The target was the tRNA(adenine(34)) deaminase of Spiroplasma.

Target sequence: MELIFNTLLMELKKCKKNKDVPVSALLIDTNNKIVAKSFNSRQKKYNFSNHAEIRVLNKIYKKLKTKNLGDYRLVTSLKPCLMCITVIEQASIKKVLYYLDNIKCNYNRILTDITFEKIGSSKESTIFETELKEFFLKLRK

Starting minibinder sequence: GDDDDEDFFDEFEDSFDNFQDNFLDENSDLSVDEISFADIAKAFKKKTEKSGKSDMFEYFQKFFPEAFPLQ

This is the structural model for those sequences.
């Protein structure tokens, strides 16, 4: 877990260079190995769909040339938005682990078979929450 | 087009990413629960010292202090 947390944190901080909302994701294979990681990159490319989750799935799709990731686990700093949930379903992923609840997303608007599990300590979740809060505070300047 | 080619990754961050990937491959018999990030960071520090690139490791301590704490 410490490896997963710190890998996500390093990815998440890369968002600062492009003034993107600090969100990150990684993918764990069936051998419990990290096989892909990415961060939110919407502002740099002016691309509304360039979320960390989608970027991770595209990286592994190019690498493995398969859409079926059913036994892989996606791990995110922030619980995925509704758009990303539908893309995650297209990858056949059944389980998503996340550190921080997404209180601005109404998950009642979607029906999905994906299992979402909150992981990590409250301290780890607070670190990710602080990165988001500091980002939005800086936007107000 | 390849959207990944337009990401402006820092050369130092790419170097650490490759080091981490190789470290995990070399320890492929160990799960993510058996490998600590601190071990990877310590191994990376030794590599940058041997290659005369200690400024690279200091970059990570400055900009990623939670993951690369001061000793």
């Amino acid at each position: 877990m410490e490896l997963i947390f710190n890998t996500l944190l390093m990815e998440l901080k890369k968002c600062k260079k492009n003034k993107d909302v600090p969100v990150s994701a990684l993918l764990i294979d069936t051998n419990n190995k990290i096989v892909a990681k990415s961060f939110n990159s919407r502002q740099k490319k002016y691309n509304f769909s360039n979320h960390a989750e989608i970027r991770v799935l595209n990286k592994i799709y190019k690498k493995l040339k398969t859409k079926n990731l059913g036994d892989y686990r996606l791990v995110t700093s922030l619980k995925p938005c509704l758009m990303c949930i539908t893309v995650i379903e297209q990858a056949s992923i059944k389980k998503v682990l996340y550190y921080l609840d997404n209180i601005k997303c109404n998950y009642n608007r979607i029906l999905t078979d994906i299992t979402f599990e909150k992981i990590g300590s409250s301290k780890e979740s607070t670190i990710f929450e602080t990165e988001l809060k500091e980002f939005f505070l800086k936007l107000r300047k | 087009g390849d959207d990944d080619d337009e990401d402006f990754f820092d050369e130092f961050e790419d170097s650490f990413d490759n080091f981490q990937d190789n470290f995990l491959d070399e320890n492929s018999d160990l799960s993510v629960d058996e490998i600590s990030f601190a071990d990877i960071a310590k191994a990376f520090k030794k590599k940058t010292e041997k290659s005369g690139k200690s400024d690279m490791f200091e970059y990570f301590q400055k900009f990623f202090p939670e993951a690369f704490p001061l000793q």

All structures, and the effect of every swap, were computed predictions rather than measurements.

The first variant swapped binder Asp10 to Ser, Glu13 to Arg, Ser36 to Trp and Phe60 to Tyr. Predicted affinity fell sharply, and the starting design remained the baseline. Asp10 and Glu13 had formed salt bridges with target Lys17, Phe60 had rested on target Met10, and Ser36 had only grazed target Glu2. The variant could not be placed reliably. Removing acids and adding arginine beside a lysine may have contributed, but no swap was isolated.

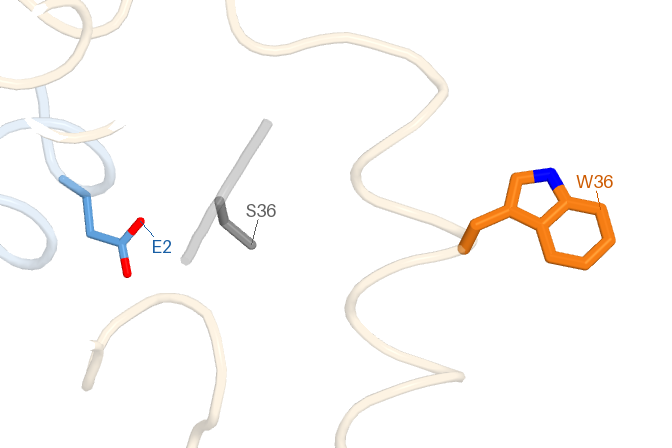
Ser36 to Trp near target Glu2, overlaid on the baseline pose, with the old side chain gray, the new one orange and target residues blue. Each close-up shows one of several predicted models, with close polar atoms joined by dashes; the text follows the consensus of the predictions, so the two can differ.

With Asp10 to Gln and Asp17 to Trp, the design was expected to be a weaker binder and was dropped. Asp10 had paired with target Lys17, and Asp17 with target Lys14 and Lys37. No dependable complex emerged, plausibly because neither replacement could balance those positive charges.

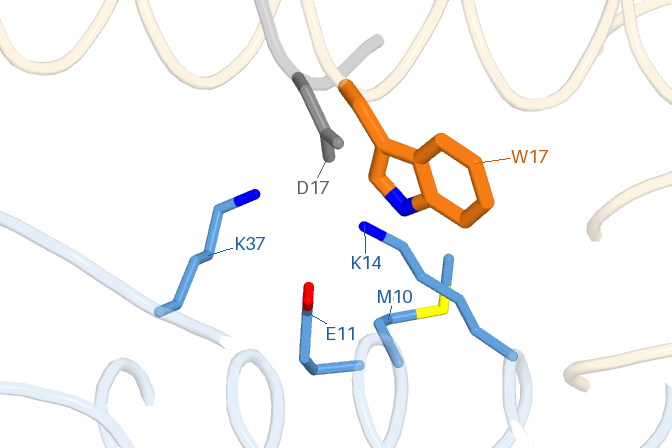
Asp17 to Trp, with target Met10, Glu11, Lys14 and Lys37.

Swapping Gln20 to Leu made predicted affinity much lower, so glutamine stayed. Its amide had hydrogen-bonded to target Thr7 and Lys37, which a leucine side chain cannot do. The variant's binding geometry was uncertain, but the result suggested that this helix 1 position needed a hydrogen-bonding group.

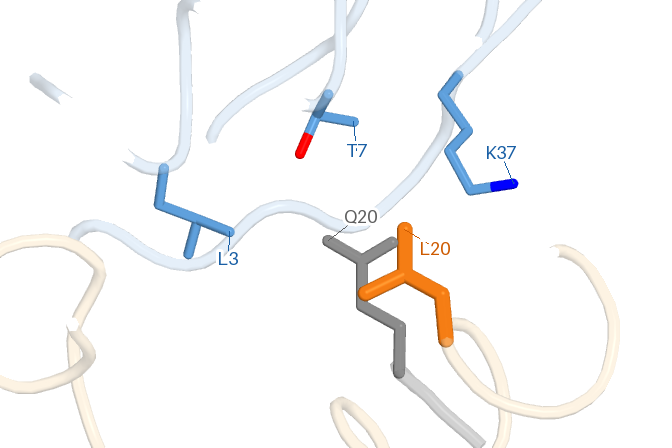
Gln20 to Leu, with target Leu3, Thr7 and Lys37.

Phe68 to Asp, in the binder's tail, was expected to hurt and was not kept. The ring had lain against target Met10, and the variant had no trustworthy placement. A charge near that hydrophobic side chain may have been costly.

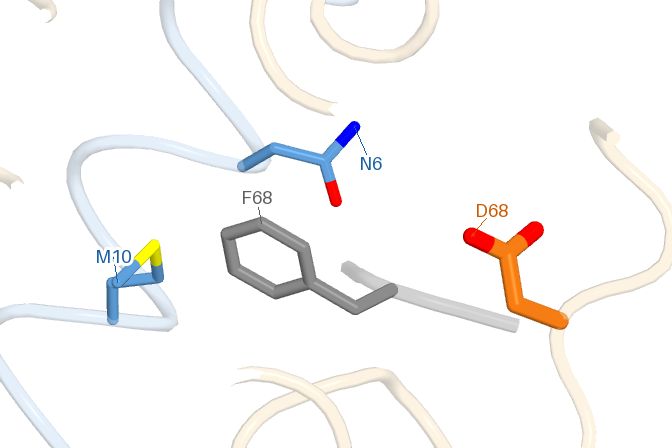
Phe68 to Asp, overlaid on the baseline pose, with target Asn6 and Met10.

When Glu13 was swapped to Phe in helix 1, predicted affinity rose, and this variant became the baseline. The glutamate had touched target Lys14 and formed a salt bridge with Lys17. The ring instead lay against target Met10, Lys13 and Lys14, probably suiting the methionine and the lysines' hydrocarbon stems. Binder Phe12 also reached target Met10 and binder Asp10 settled against target Lys17, while binder Asp17 lost its packing against target Lys37.

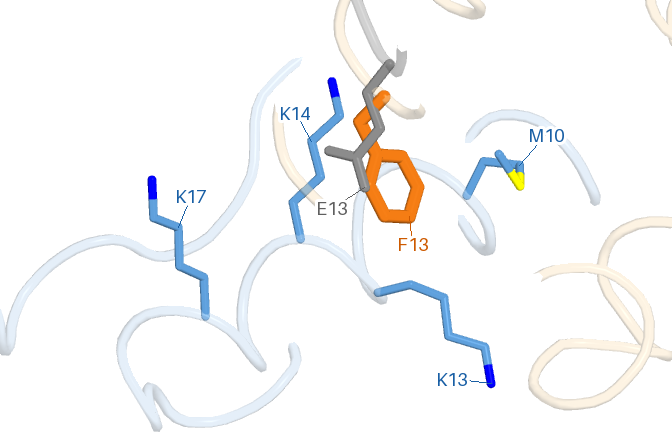
Glu13 to Phe, with target Met10, Lys13, Lys14 and Lys17.

The next variant combined Asp10 to Glu, Ser15 to Arg, Leu30 to Phe and Val32 to Ser. The modelled interface deteriorated badly, and the baseline stood. In the binder's loop, Val32 had nestled among target Leu3, Ile4, Asn32, Lys33 and Ile34. Asp10 had paired with target Lys17, whereas Ser15 and Leu30 had made little or no contact. Losing the valine's hydrophobic fit was a plausible cause, though the combined swaps and an unreliable pose left that open.

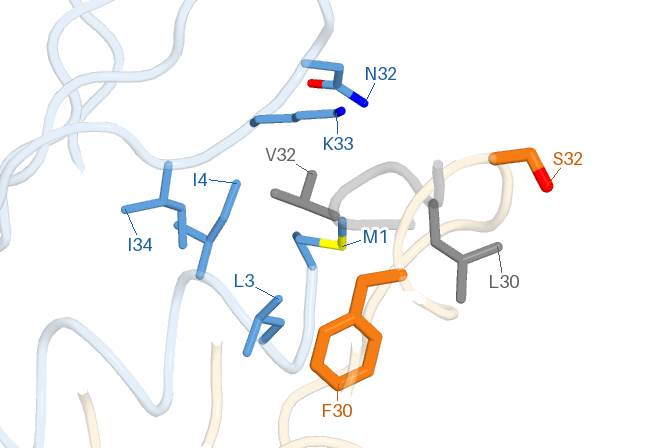
Val32 to Ser and Leu30 to Phe, overlaid on the baseline pose, with target Met1, Leu3, Ile4, Asn32, Lys33 and Ile34.

Phe64 to Glu, just past helix 3, left predicted affinity about the same and was not adopted. Both side chains touched target Lys13. The glutamate added salt bridges to target Lys13 and Lys16 but sat near target Glu131, so attraction and repulsion may have cancelled. Elsewhere, the binder's tail gained contact with target Asn6 and Leu9, while binder Phe9 lost touch with target Lys14 and Lys17.

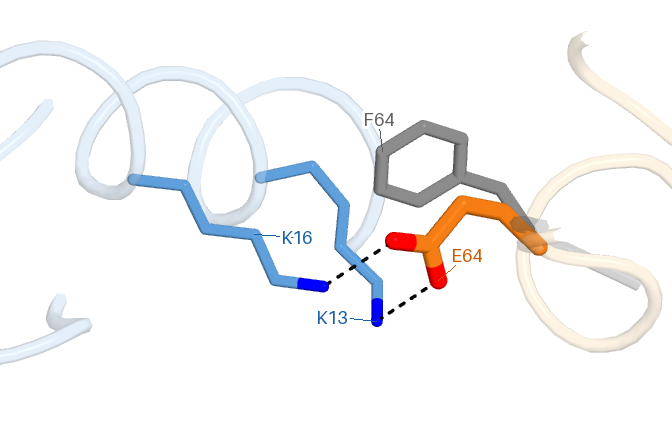
Phe64 to Glu, with target Lys13 and Lys16.

Asp21 to Ala, in helix 1, was expected to make little difference, and the baseline was retained. Neither residue made lasting contact with the target. Binder Ser36 and Phe37 gained contacts with target Glu2, without evident benefit.

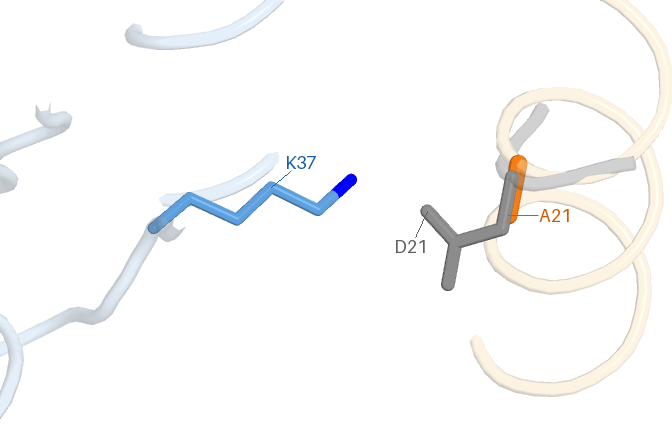
Asp21 to Ala, with target Lys37.

Pairing Phe9 to Met with Phe37 to Leu made predicted affinity fall steeply, so both rings stayed. Phe9 had leaned on target Lys14 and Lys17, and Phe37, in helix 2, had covered target Leu3, Asn6 and Met10. The variant found no convincing pose. Its slimmer side chains may have covered those surfaces poorly, though either swap could have been responsible.

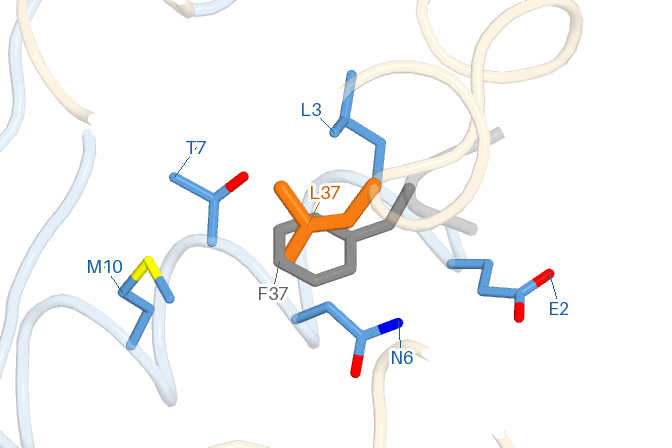
Phe37 to Leu, with target Glu2, Leu3, Asn6, Thr7 and Met10.

With Phe64 to Ala, the modelled interface improved, and the swap joined the baseline. Alanine still touched target Lys13, and binder Phe63 gained a backbone hydrogen bond to that lysine. Binder Glu66 met target Leu9, although it also approached the like-charged target Glu131. Since glutamate here had been neutral, the benefit may have come from a small side chain letting the segment settle.

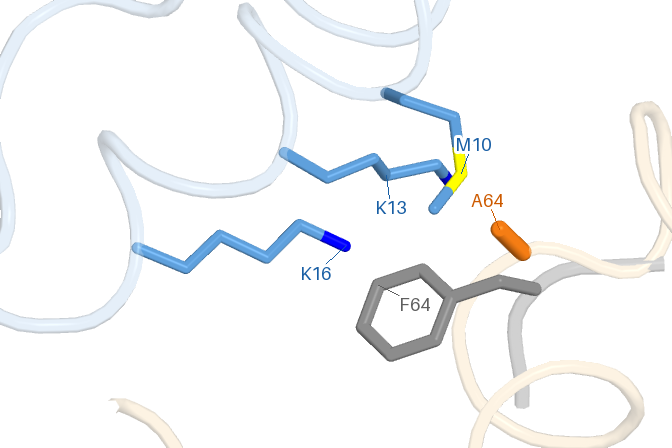
Phe64 to Ala, with target Met10, Lys13 and Lys16.

A variant carrying Asp17 to Glu, Gln20 to Glu, Ser28 to Arg and Ala67 to Val was expected to be a far weaker binder and was set aside. Asp17 had bridged target Lys14 and Lys37, and Gln20 had hydrogen-bonded to target Thr7. The Ser28 backbone had bonded to target Lys33, and Ala67 had fitted against target Asn6 and Met10. The new contacts could not be established. Losing the amide's hydrogen-bond donor or lengthening an acid near target Glu11 might have mattered.

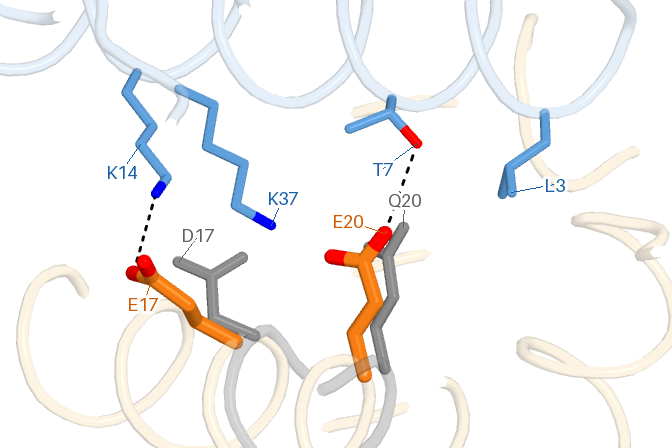
Asp17 to Glu and Gln20 to Glu, with target Leu3, Thr7, Lys14 and Lys37.

Phe13 to Ala, Asp17 to Ile, Phe37 to Ile and Phe63 to Glu together gave much lower predicted affinity, and none was kept. The swaps removed the salt bridges to target Lys14 and Lys37, along with rings that had covered target Leu3, Asn6, Met10, Lys13, Lys14 and Lys16. No credible complex was obtained, perhaps because so much of the interface changed at once.

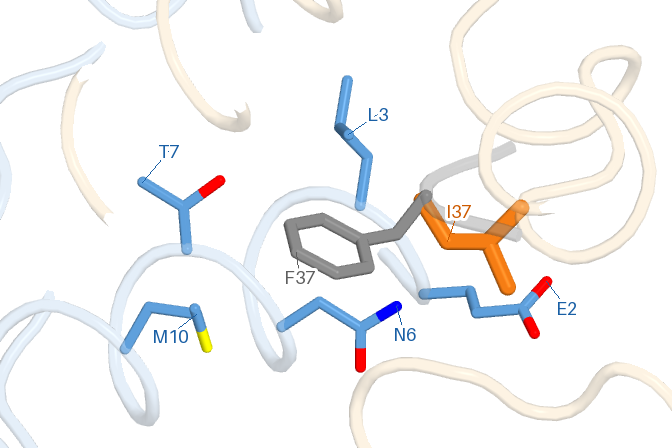
Phe37 to Ile, with target Glu2, Leu3, Asn6, Thr7 and Met10.

On its own, Asp10 to Ser was expected to hurt, so aspartate remained. Its packing and salt bridge with target Lys17 gave way to a hydrogen bond, suggesting that the charge mattered. A new hydrogen bond from binder Asp33 to the backbone of target Met1 did not compensate.

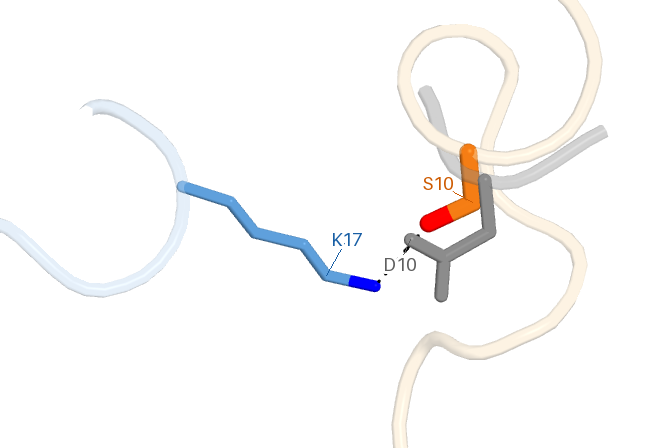
Asp10 to Ser, with target Lys17.

Lys42 to Asp together with Phe63 to Ile gave higher predicted affinity, and both entered the baseline. Position 42, in helix 2, had no persistent target contact with either residue. Ile63 kept the backbone hydrogen bond to target Lys13 but lost the ring's packing against target Lys13 and Lys16. Binder Glu66 lost both a salt bridge to target Lys13 and its closeness to target Glu131. These contacts did not clearly explain the gain.

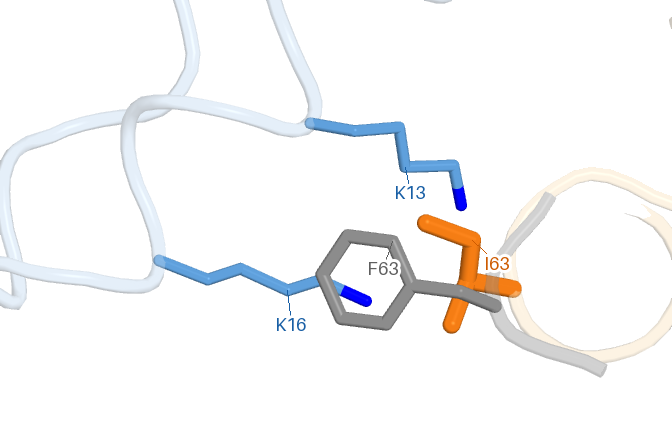
Phe63 to Ile, with target Lys13 and Lys16.

A variant carrying Gln20 to Tyr, Ser31 to Thr, Ala38 to Leu and Phe68 to Tyr was expected to be a stronger binder and became the baseline. Tyr20 kept the hydrogen bond to target Thr7, lost the one to target Lys37, and lay against both. Thr31 still touched target Asn32, and the Leu38 backbone still bonded to target Glu2. Tyr68 gave up contact with target Met10, while binder Phe12 regained it and binder Glu66 again paired with target Lys13. The combination of ring and hydroxyl in Tyr20 may have helped, but no swap could be credited alone.

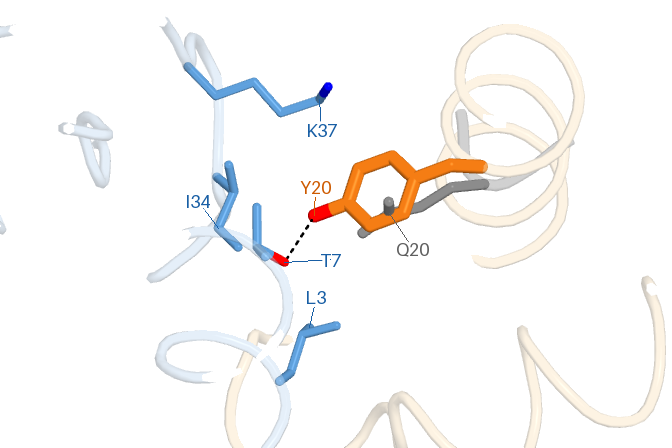
Gln20 to Tyr, with target Leu3, Thr7, Ile34 and Lys37.

After Ser36 to Asp, predicted affinity was essentially unchanged, and serine stayed. This loop residue had only brushed target Glu2, and aspartate made no stable contact. Binder Phe37 and Leu38 lost their backbone bonds to target Glu2, and binder Phe13 left target Met10. Renewed contact between binder Val32 and target Leu3 may have partly offset these losses.

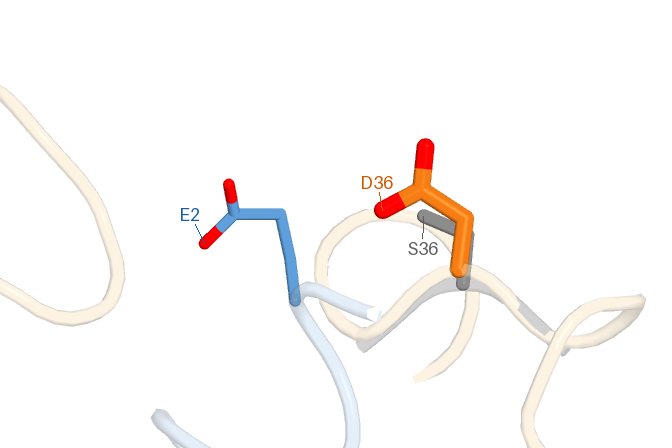
Ser36 to Asp, with target Glu2.

The best design carried Glu13 to Phe, Gln20 to Tyr, Ser31 to Thr, Ala38 to Leu, Lys42 to Asp, Phe63 to Ile, Phe64 to Ala and Phe68 to Tyr. Its interface was modelled with confidence, and its predicted affinity was far higher than at the start.

Final sequence: GDDDDEDFFDEFFDSFDNFYDNFLDENSDLTVDEISFLDIADAFKKKTEKSGKSDMFEYFQKIAPEAYPLQ

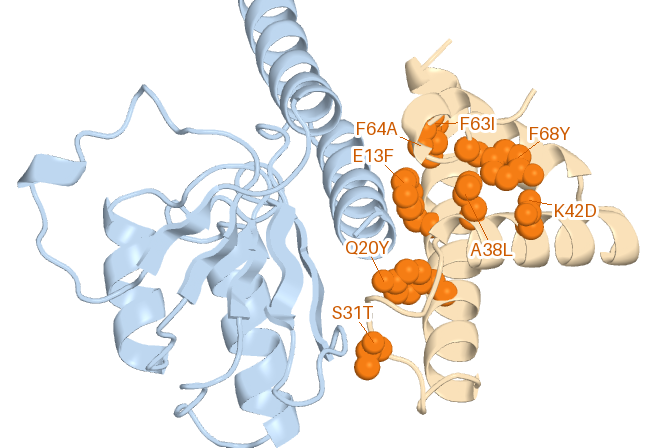
The final complex, with the target pale blue, the binder pale orange and side chains that differ from the start as orange spheres.

Overall, the predictions favored a binder that surrounded target Met10 with aromatic rings, supplied by Phe12, Phe13, Phe16, Phe37 and Phe60, and met the nearby lysines with acids: Asp10 for target Lys17, and Asp17 for target Lys14 and Lys37. They also favored a hydrogen-bond donor such as Tyr or Gln at binder position 20 facing target Thr7, a hydrophobic residue at 32 against target Ile4 and Ile34, and a small one at 64. Single swaps supported the preferences at binder positions 10, 13, 20 and 64, while those at 17, 32 and 37 rested on combined swaps. The changes to avoid, by these predictions, were removing the charge at 10, placing a purely aliphatic side chain at 20 or an acid at 68, and probably replacing Asp17, Val32 or Phe37.